The target is ADP-ribose 1''-phosphate phosphatase from Agaricomycetes.

Target sequence: MSSLTEPTTPASLSESSHETLVSPDEEQSGYESDTESEDEGSDMVVRLKEIATVGKLYAEKVLVATEQPKYPAKPALLDKISLFQGDITKLEVDSIVNAANRSLLGGGGVDGAIHAAAGRDLLKECRTLGGAQTGESKITKAYRLPSKHIIHTVGPIYSSSDVETKEEQLRSCYRSSLQLAIQNSLKHIAFCSVSTGIYGYPIGAATHVALDEVRKFCDSEDGEKLDRAVFVVWSDKDKHVYEKLIPEYFPPA

Starting minibinder sequence: MLRYEDLKGKSKEEKIQLLIKELKKSPRFKNFSYQELRIFGKGILYMLPYFGEEIWEEYEEVFSE

Co-folded model of the target and the binder:
């Protein structure tokens, strides 16, 4: 499953899966030596203070106000939302969201990257969860990751013949992940782009869902319990979509 | 039950089909569509290089359920 197959450089391993059955000397570096599109210092843990807020991105003119905002400006929210281009497994935050399949037993793309970075014990814990339905989220420890928890969410496989159901399922991924974070007293949550990889959800539509659900949460009573929501993107294309759409949901003053 | 050795010498597509066949034996995955089984099978193959043969033990437990 894993909907966040944002085919990252790690995803190139799927093309050479036959190599997984060879001796350990078969080049792990070969899997890591494909194109590096990650930020500088990809080995380094990224601390929350190093992740720019939307307020900072407006000040730097990375984000530009829109003439047609969907929500009113709330200056306090500008310090609670971030856009980050890079490797979600490096973020030292309370929780990161994994785009999982219904088995919860690992996958390609970001799911595989999260498991690889967390270590084998993550899969052992996931085996105890019994899977999850599309739109559902479940929480685990993060093991070797710098985050404290992983929230595994199962995004919809997109179909243009059933858009309304897929949209509600995608909304449920964000909403249930936020609820799990609050229920576990976690103050930071980082989202990968759910369903926009191999699951085929168009990035523009998915980004509207992600931003809308997070904005509604911030406007709710529970919103005060969250200190930071980070939208993590890998590609320049996805980054530009988020940059264009964030001002509709989190406009500046 | 599918063993790690049964994958040696197979093409990527052959490995995926062997995994799908194994997953279909488990009632746990009976409601998975072919597309979902294929995605999960590809995911298993993606995971193997990160952990080597050791992760296969975890999947053997899944297959035996």
């Amino acid at each position: 499953m894993s909907s966040l197959t944002e085919p990252t450089t790690p995803a190139s391993l799927s093309e050479s899966s036959h190599e997984t059955l060879v001796s350990p000397d078969e080049e792990q570096s070969g899997y890591e030596s494909d194109t590096e599109s990650e930020d500088e210092g990809s080995d380094m843990v990224v601390r929350l203070k190093e992740i720019a807020t939307v307020g900072k991105l407006y000040a730097e003119k990375v984000l530009v106000a829109t003439e047609q905002p969907k929500y009113p400006a709330k200056p306090a929210l500008l310090d609670k939302i971030s856009l980050f281009q890079g490797d979600i497994t490096k973020l030292e935050v309370d929780s990161i969201v994994n785009a999982a399949n219904r088995s919860l037993l690992g996958g390609g793309g970001v799911d595989g990257a999260i498991h690889a970075a967390a270590g084998r014990d993550l899969l052992k814990e996931c085996r105890t969860l019994g899977g999850a339905q599309t739109g559902e989220s479940k929480i685990t420890k993060a093991y070797r990751l710098p985050s404290k928890h992983i929230i595994h969410t199962v995004g919809p496989i997109y179909s243009s013949s059933d858009v309304e159901t897929k949209e509600e399922q995608l909304r449920s991924c964000y909403r249930s992940s936020l609820q799990l974070a609050i229920q576990n007293s976690l103050k930071h949550i980082a989202f990968c782009s759910v369903s926009t990889g191999i699951y085929g959800y168009p990035i523009g539509a998915a980004t509207h869902v992600a931003l809308d659900e997070v904005r509604k949460f911030c406007d709710s009573e529970d919103g005060e319990k969250l200190d930071r929501a980070v939208f993590v993107v890998w590609s320049d294309k996805d980054k530009h979509v988020y940059e264009k759409l964030i001002p509709e949901y989190f406009p500046p003053a | 039950m599918l063993r790690y050795e049964d994958l040696k010498g197979k093409s990527k597509e052959e490995k995926i089909q062997l995994l799908i066949k194994e997953l279909k034996k488990s009632p746990r995955f009976k409601n998975f569509s072919y597309q979902e089984l294929r995605i999960f099978g590809k995911g298993i193959l993606y995971m193997l290089p990160y952990f080597g043969e050791e992760i296969w033990e975890e999947y053997e437990e899944v297959f035996s359920e």

Nothing here was measured in an experiment: the structures and the effects on binding are all computational predictions.

The first mutant, F51Y, is predicted to be very harmful. Phe51, on the binder's second helix, rests against the target's His115, Ala116, Gly119 and Arg120. Tyrosine keeps those neighbors and adds hydrogen bonds to the backbone of His115 and Gly119. However, the binder shifts, and its Glu54 loses a backbone hydrogen bond to Arg120. Accommodating the hydroxyl may cost more than the new bonds return. The starting sequence remains the working design.

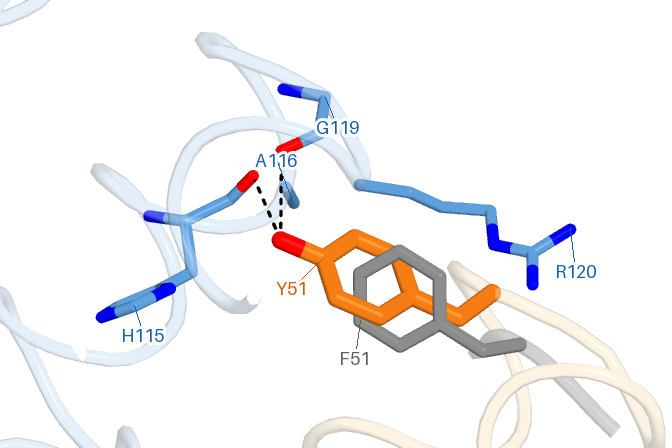
F51Y beside target His115, Ala116, Gly119 and Arg120, with the old side chain gray, the new one orange and target residues blue. Each close-up shows one of several predicted models, with close polar atoms joined by dashes; the discussion ignores those that don't recur across predictions.

Y4G/K15R/L45V is expected to reduce affinity sharply. None of these positions holds a steady contact with the target, before or after, so the contacts explain little. Glycine adds flexibility and valine suits a helix less well than leucine, which could unsettle the binder's own fold.

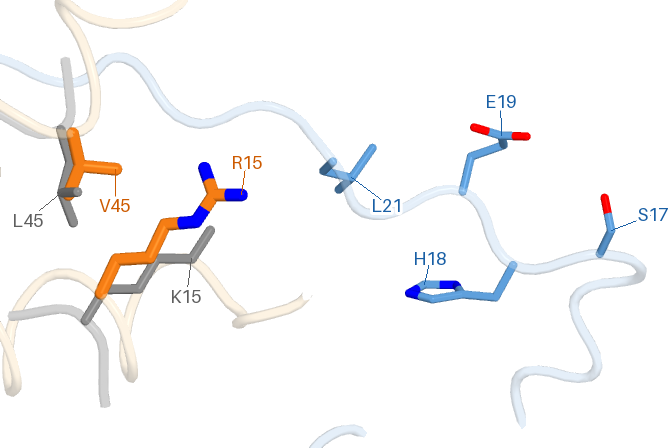
K15R and L45V, with target Ser17, His18, Glu19 and Leu21.

R28T is predicted to be harmful. Arg28, in a binder loop, only grazes the target around Ser103, Leu105 and Gly130, and the shorter threonine makes no lasting contact. As the binder resettles, its Glu57 loses a salt bridge to target Arg120 while its Glu65 gains one to Arg127, leaving no obvious single cause.

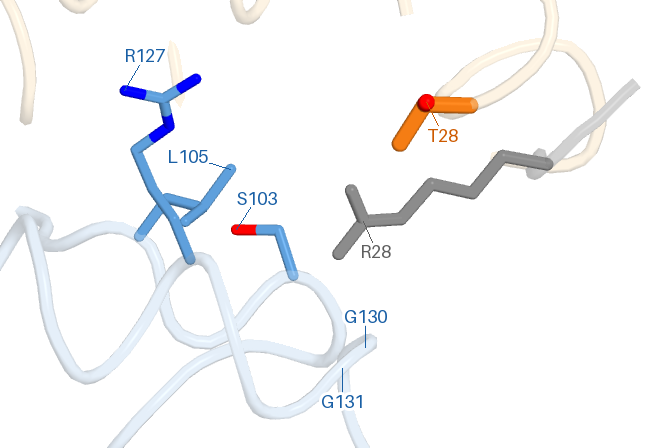
R28T, with target Ser103, Leu105, Arg127, Gly130 and Gly131.

Y50I is expected to enhance affinity greatly. On the binder's second helix, Tyr50 touches the target's Leu13 and Ala116, whereas isoleucine keeps only Ala116. The compact hydrophobic side chain may let the binder seat better: its Glu36 now lies against target Arg102, its Ile39 reaches Ile157, and its Glu65 pairs with Arg127. This mutant becomes the working design.

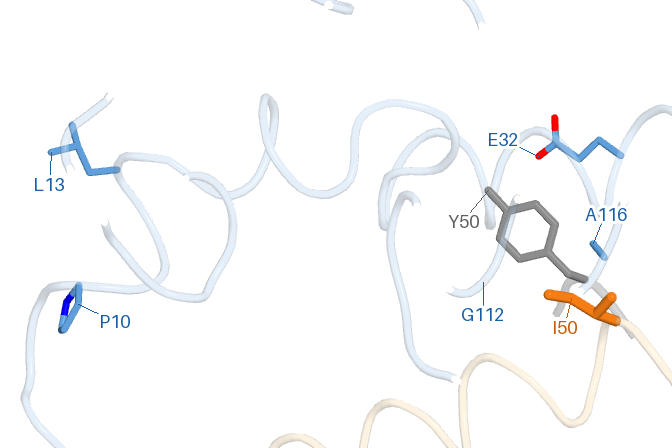
Y50I, with target residues including Leu13, Gly112 and Ala116.

Made on that new background, R28W/F32Q/V62W is predicted to be very harmful. In the binder's loop, Trp28 only brushes target Gly130, where arginine sat snugly, and Gln32 stays against target Arg102. On the third helix, Trp62 keeps valine's contact with target Leu105 but loses Arg127. The bulky rings may fit poorly, though no single change can be blamed.

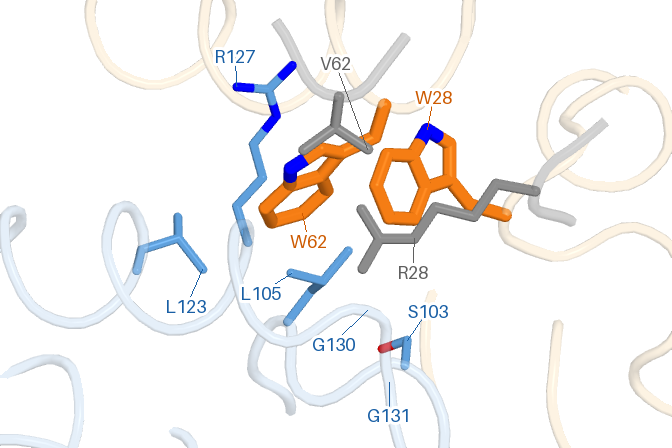
V62W and R28W, with target residues including Leu105, Arg127 and Gly130.

A large drop in affinity is expected from E36K. Glu36, on the binder's second helix, forms a salt bridge with the target's Arg102. Lysine would set one positive charge against another, a likely reason why this mutant has no reliable placement on the target.

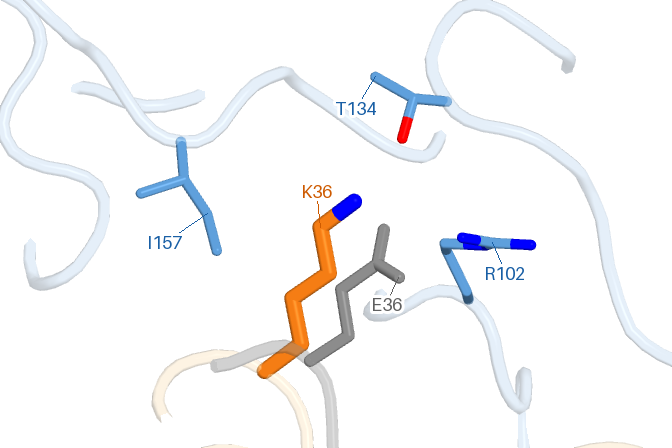
E36K, with target Arg102, Thr134 and Ile157.

R28S/Y46W/I50V is predicted to be harmless, but brings no gain and is not kept. Binder Ser28 gives up the contact with target Gly130. Binder Trp46 still covers the target's Gly107 and Gly108 while losing Val22 and Gly112, and binder Val50 meets target Ala116 as isoleucine does. These positions seem to allow some variety, although the effects could be offsetting each other.

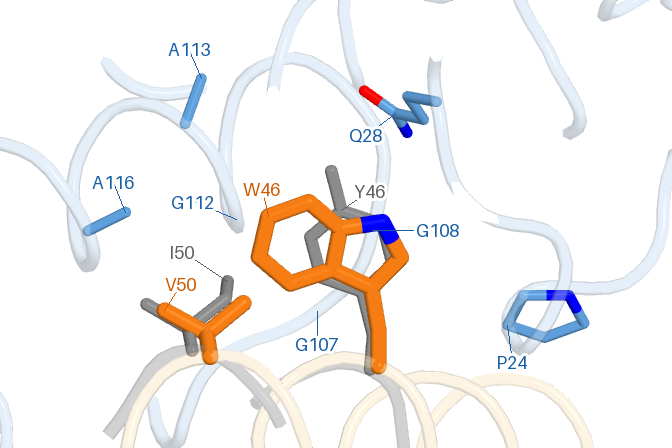
Y46W and I50V, with target residues including Gly107, Gly108 and Ala116.

L23I/E54D/E58D is predicted to be helpful. Binder position 23 has no steady target contact in either form, and Asp54 preserves the backbone hydrogen bond to target Arg120. The clearest difference is at position 58 on the third helix, where glutamate forms salt bridges with the target's Arg120 and Arg127, and aspartate extends that pairing to Lys124. The shorter acid may sit better within this positive patch, but it is not tested alone. All three changes join Y50I in the working design.

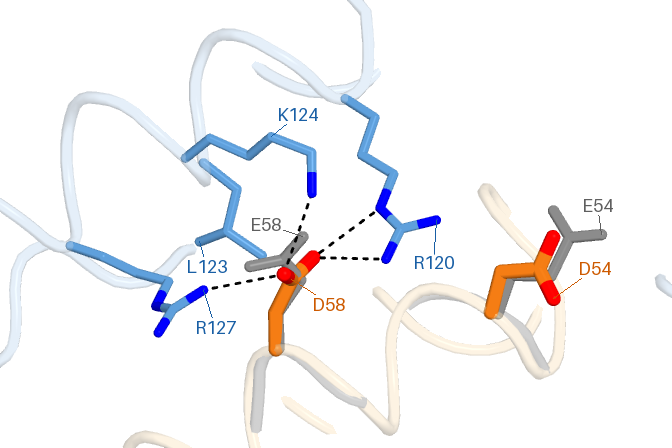
E58D and E54D, with the old binder laid onto the new pose beside target Arg120, Leu123, Lys124 and Arg127.

S26T is expected to reduce affinity severely. Ser26 lies in a binder loop with no steady hold on the target, yet the threonine version cannot be placed with confidence. The contacts do not explain this. Perhaps the added methyl group disturbs the loop's shape.

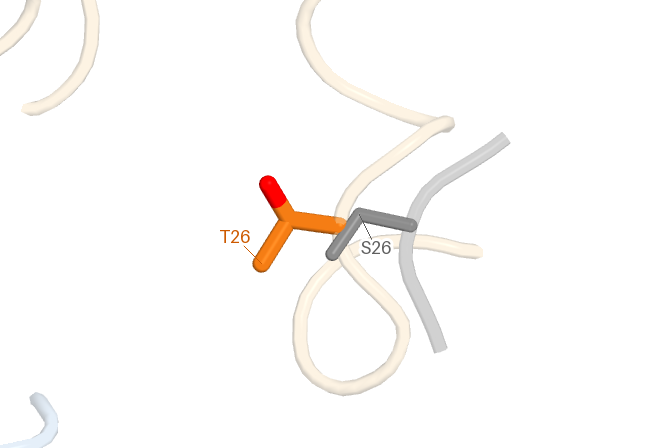
S26T laid onto the earlier design's pose, with no target residue close enough to draw.

Y46T should leave predicted affinity about the same. Threonine, on the binder's second helix, retains tyrosine's contacts with target Gly107 and Gly108, and binder Ile50 picks up the contact it drops with Gly112. This glycine-rich stretch apparently does not require an aromatic ring. The working design keeps Tyr46.

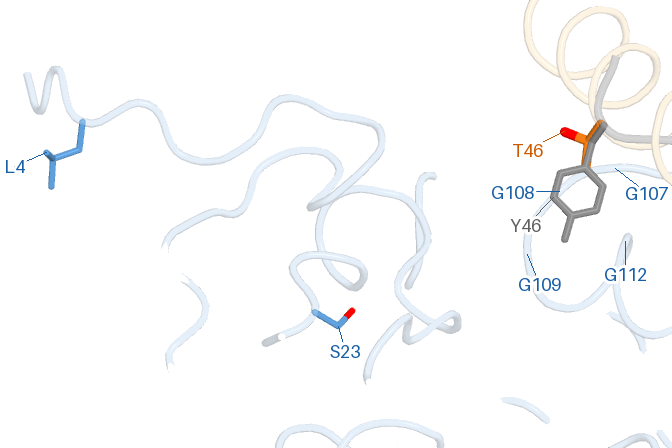
Y46T, with target residues including Gly107, Gly108, Gly109 and Gly112.

E36D is predicted to be very harmful. Binder Glu36 both leans on target Arg102 and pairs with its charge, while the aspartate mutant yields no trustworthy bound structure. Aspartate has the same charge but is one carbon shorter, which suggests that reach matters here too.

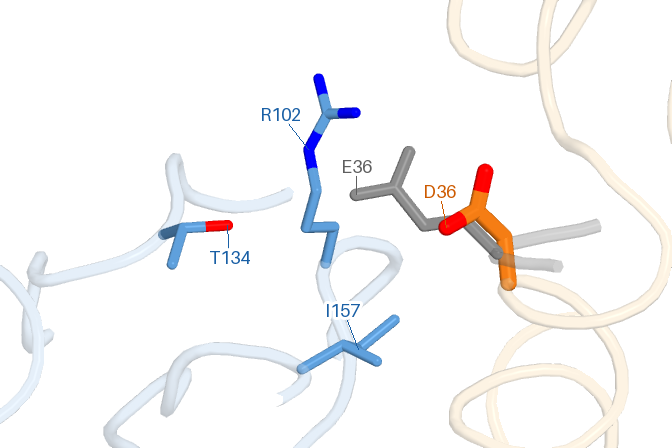
E36D laid onto the earlier design's pose, with target Arg102, Thr134 and Ile157.

For Q35Y/I39W/F40E, the prediction is a steep loss of affinity. Along the binder's second helix, Gln35 touches target Ile157, Ile39 nestles against Asn101, Ile157 and Tyr199, and Phe40 covers Ser103 and Leu105. The mutant's placement is too uncertain to show new contacts. Crowding by the larger rings and a charge beside the hydrophobic Leu105 are both plausible causes.

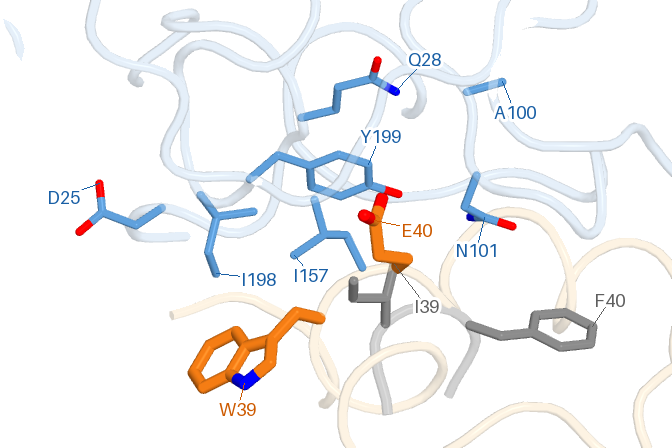
F40E and I39W laid onto the earlier design's pose, with target residues including Asn101, Ile157 and Tyr199.

E36Q/D58N/Y59W is predicted to be very harmful, with no dependable binding arrangement. The amides remove the charges that binder Glu36 and Asp58 use for salt bridges. Tryptophan also lacks the hydroxyl with which binder Tyr59 presumably makes its hydrogen bond to the backbone of target Leu105. Any of these losses could contribute.

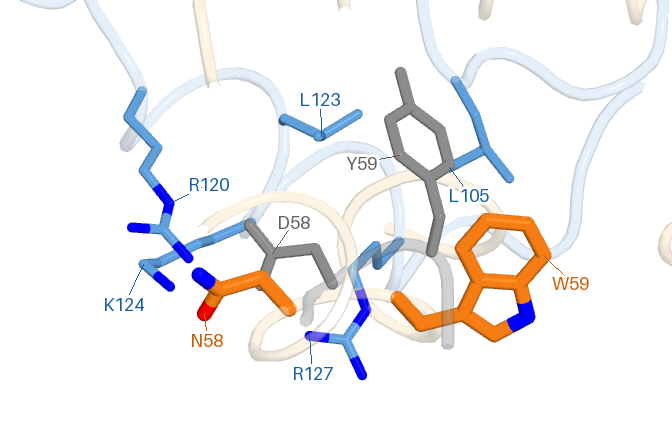
D58N and Y59W laid onto the earlier design's pose, with target Leu105, Arg120, Leu123, Lys124 and Arg127.

D54W is expected to reduce affinity. Asp54, on the binder's third helix, has a backbone hydrogen bond to target Arg120, whereas tryptophan simply lies against that arginine. Both glutamate and aspartate support the bond, so a large neutral ring may be a poorer partner for this charged spot.

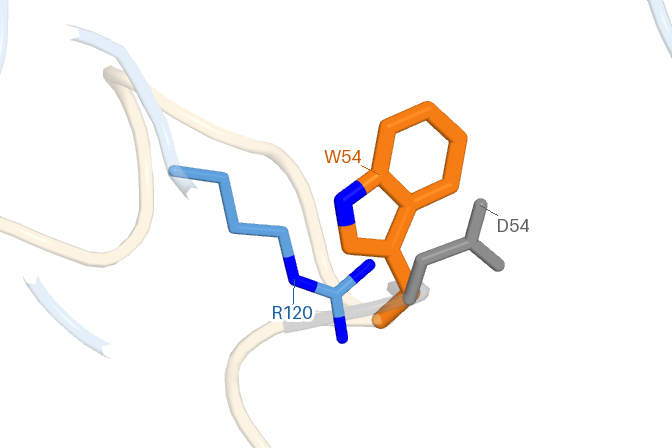
D54W, with target Arg120.

F32W/Y46P/I50V is predicted to be strongly harmful. Binder Trp32 keeps the contacts with target Arg102 and Ser103, and Val50 the one with Ala116. Binder Pro46, however, loses the target's glycine-rich stretch, and binder Ile39 slides from Asn101 and Ile157 toward Ile198. Proline is the natural suspect because it disrupts helices and threonine is tolerated here, but its effect is not isolated.

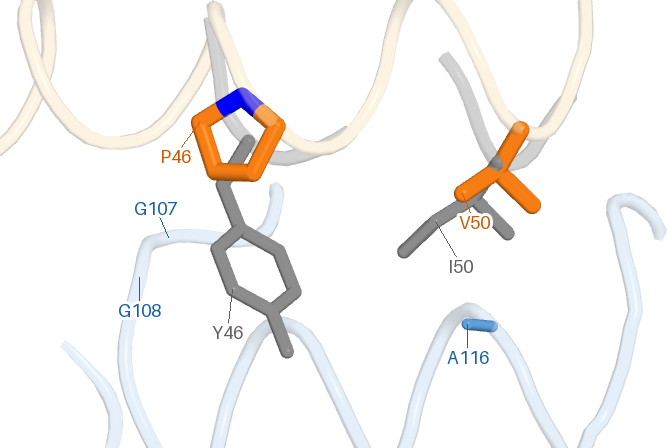
Y46P and I50V, with the old binder laid onto the new pose beside target Gly107, Gly108 and Ala116.

N31Y/E57Q/D58K is expected to reduce affinity greatly. Binder position 31 only skims target Arg102 either way, and position 57 loses a faint contact with target Arg120. More strikingly, binder Lys58 forfeits aspartate's salt bridges to Arg120, Lys124 and Arg127. Repulsion from that positive patch probably contributes.

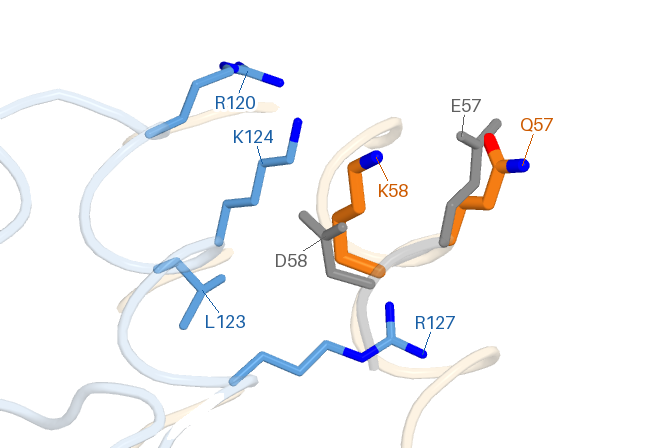
D58K and E57Q, with target Arg120, Leu123, Lys124 and Arg127.

The best design overall carries L23I/Y50I/E54D/E58D. It is predicted to bind far better than the starting sequence, and its interface is modelled with confidence.

Final sequence: MLRYEDLKGKSKEEKIQLLIKEIKKSPRFKNFSYQELRIFGKGILYMLPIFGEDIWEDYEEVFSE

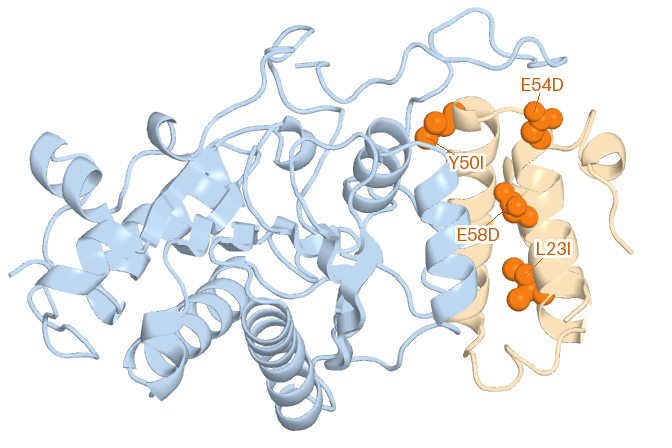
The final complex, with the target pale blue, the binder pale orange and side chains that differ from the start as orange spheres.

For this target, the predictions favor well-placed acids facing two positive sites. Binder position 36 does best with glutamate opposite target Arg102, as neither lysine nor aspartate can stand in. On the third helix, the favored set is Asp54, Asp58 and Glu61, facing the target's Arg120, Lys124 and Arg127. Length needs judging site by site, since the shortening that hurts at 36 is part of a predicted improvement at 54 and 58.

Around those charges, the predictions favor hydrophobic side chains of suitable size: a compact one such as isoleucine at binder position 50 against target Ala116, and phenylalanine over tyrosine at 51. The modelled interface also rests on binder Ile39 against target Ile157 and Tyr199, Phe40 and Val62 against Leu105, Met47 against His115, and Ile55 and Tyr59 against Leu123, though none of these is tested alone. Binder position 46 is more forgiving.

The predictions argue against neutralizing or reversing the interface acids, putting proline in the second helix, or adding a bulky ring at binder position 54. They also favor keeping binder Ser26, because even a residue with no steady target contact can matter to predicted binding.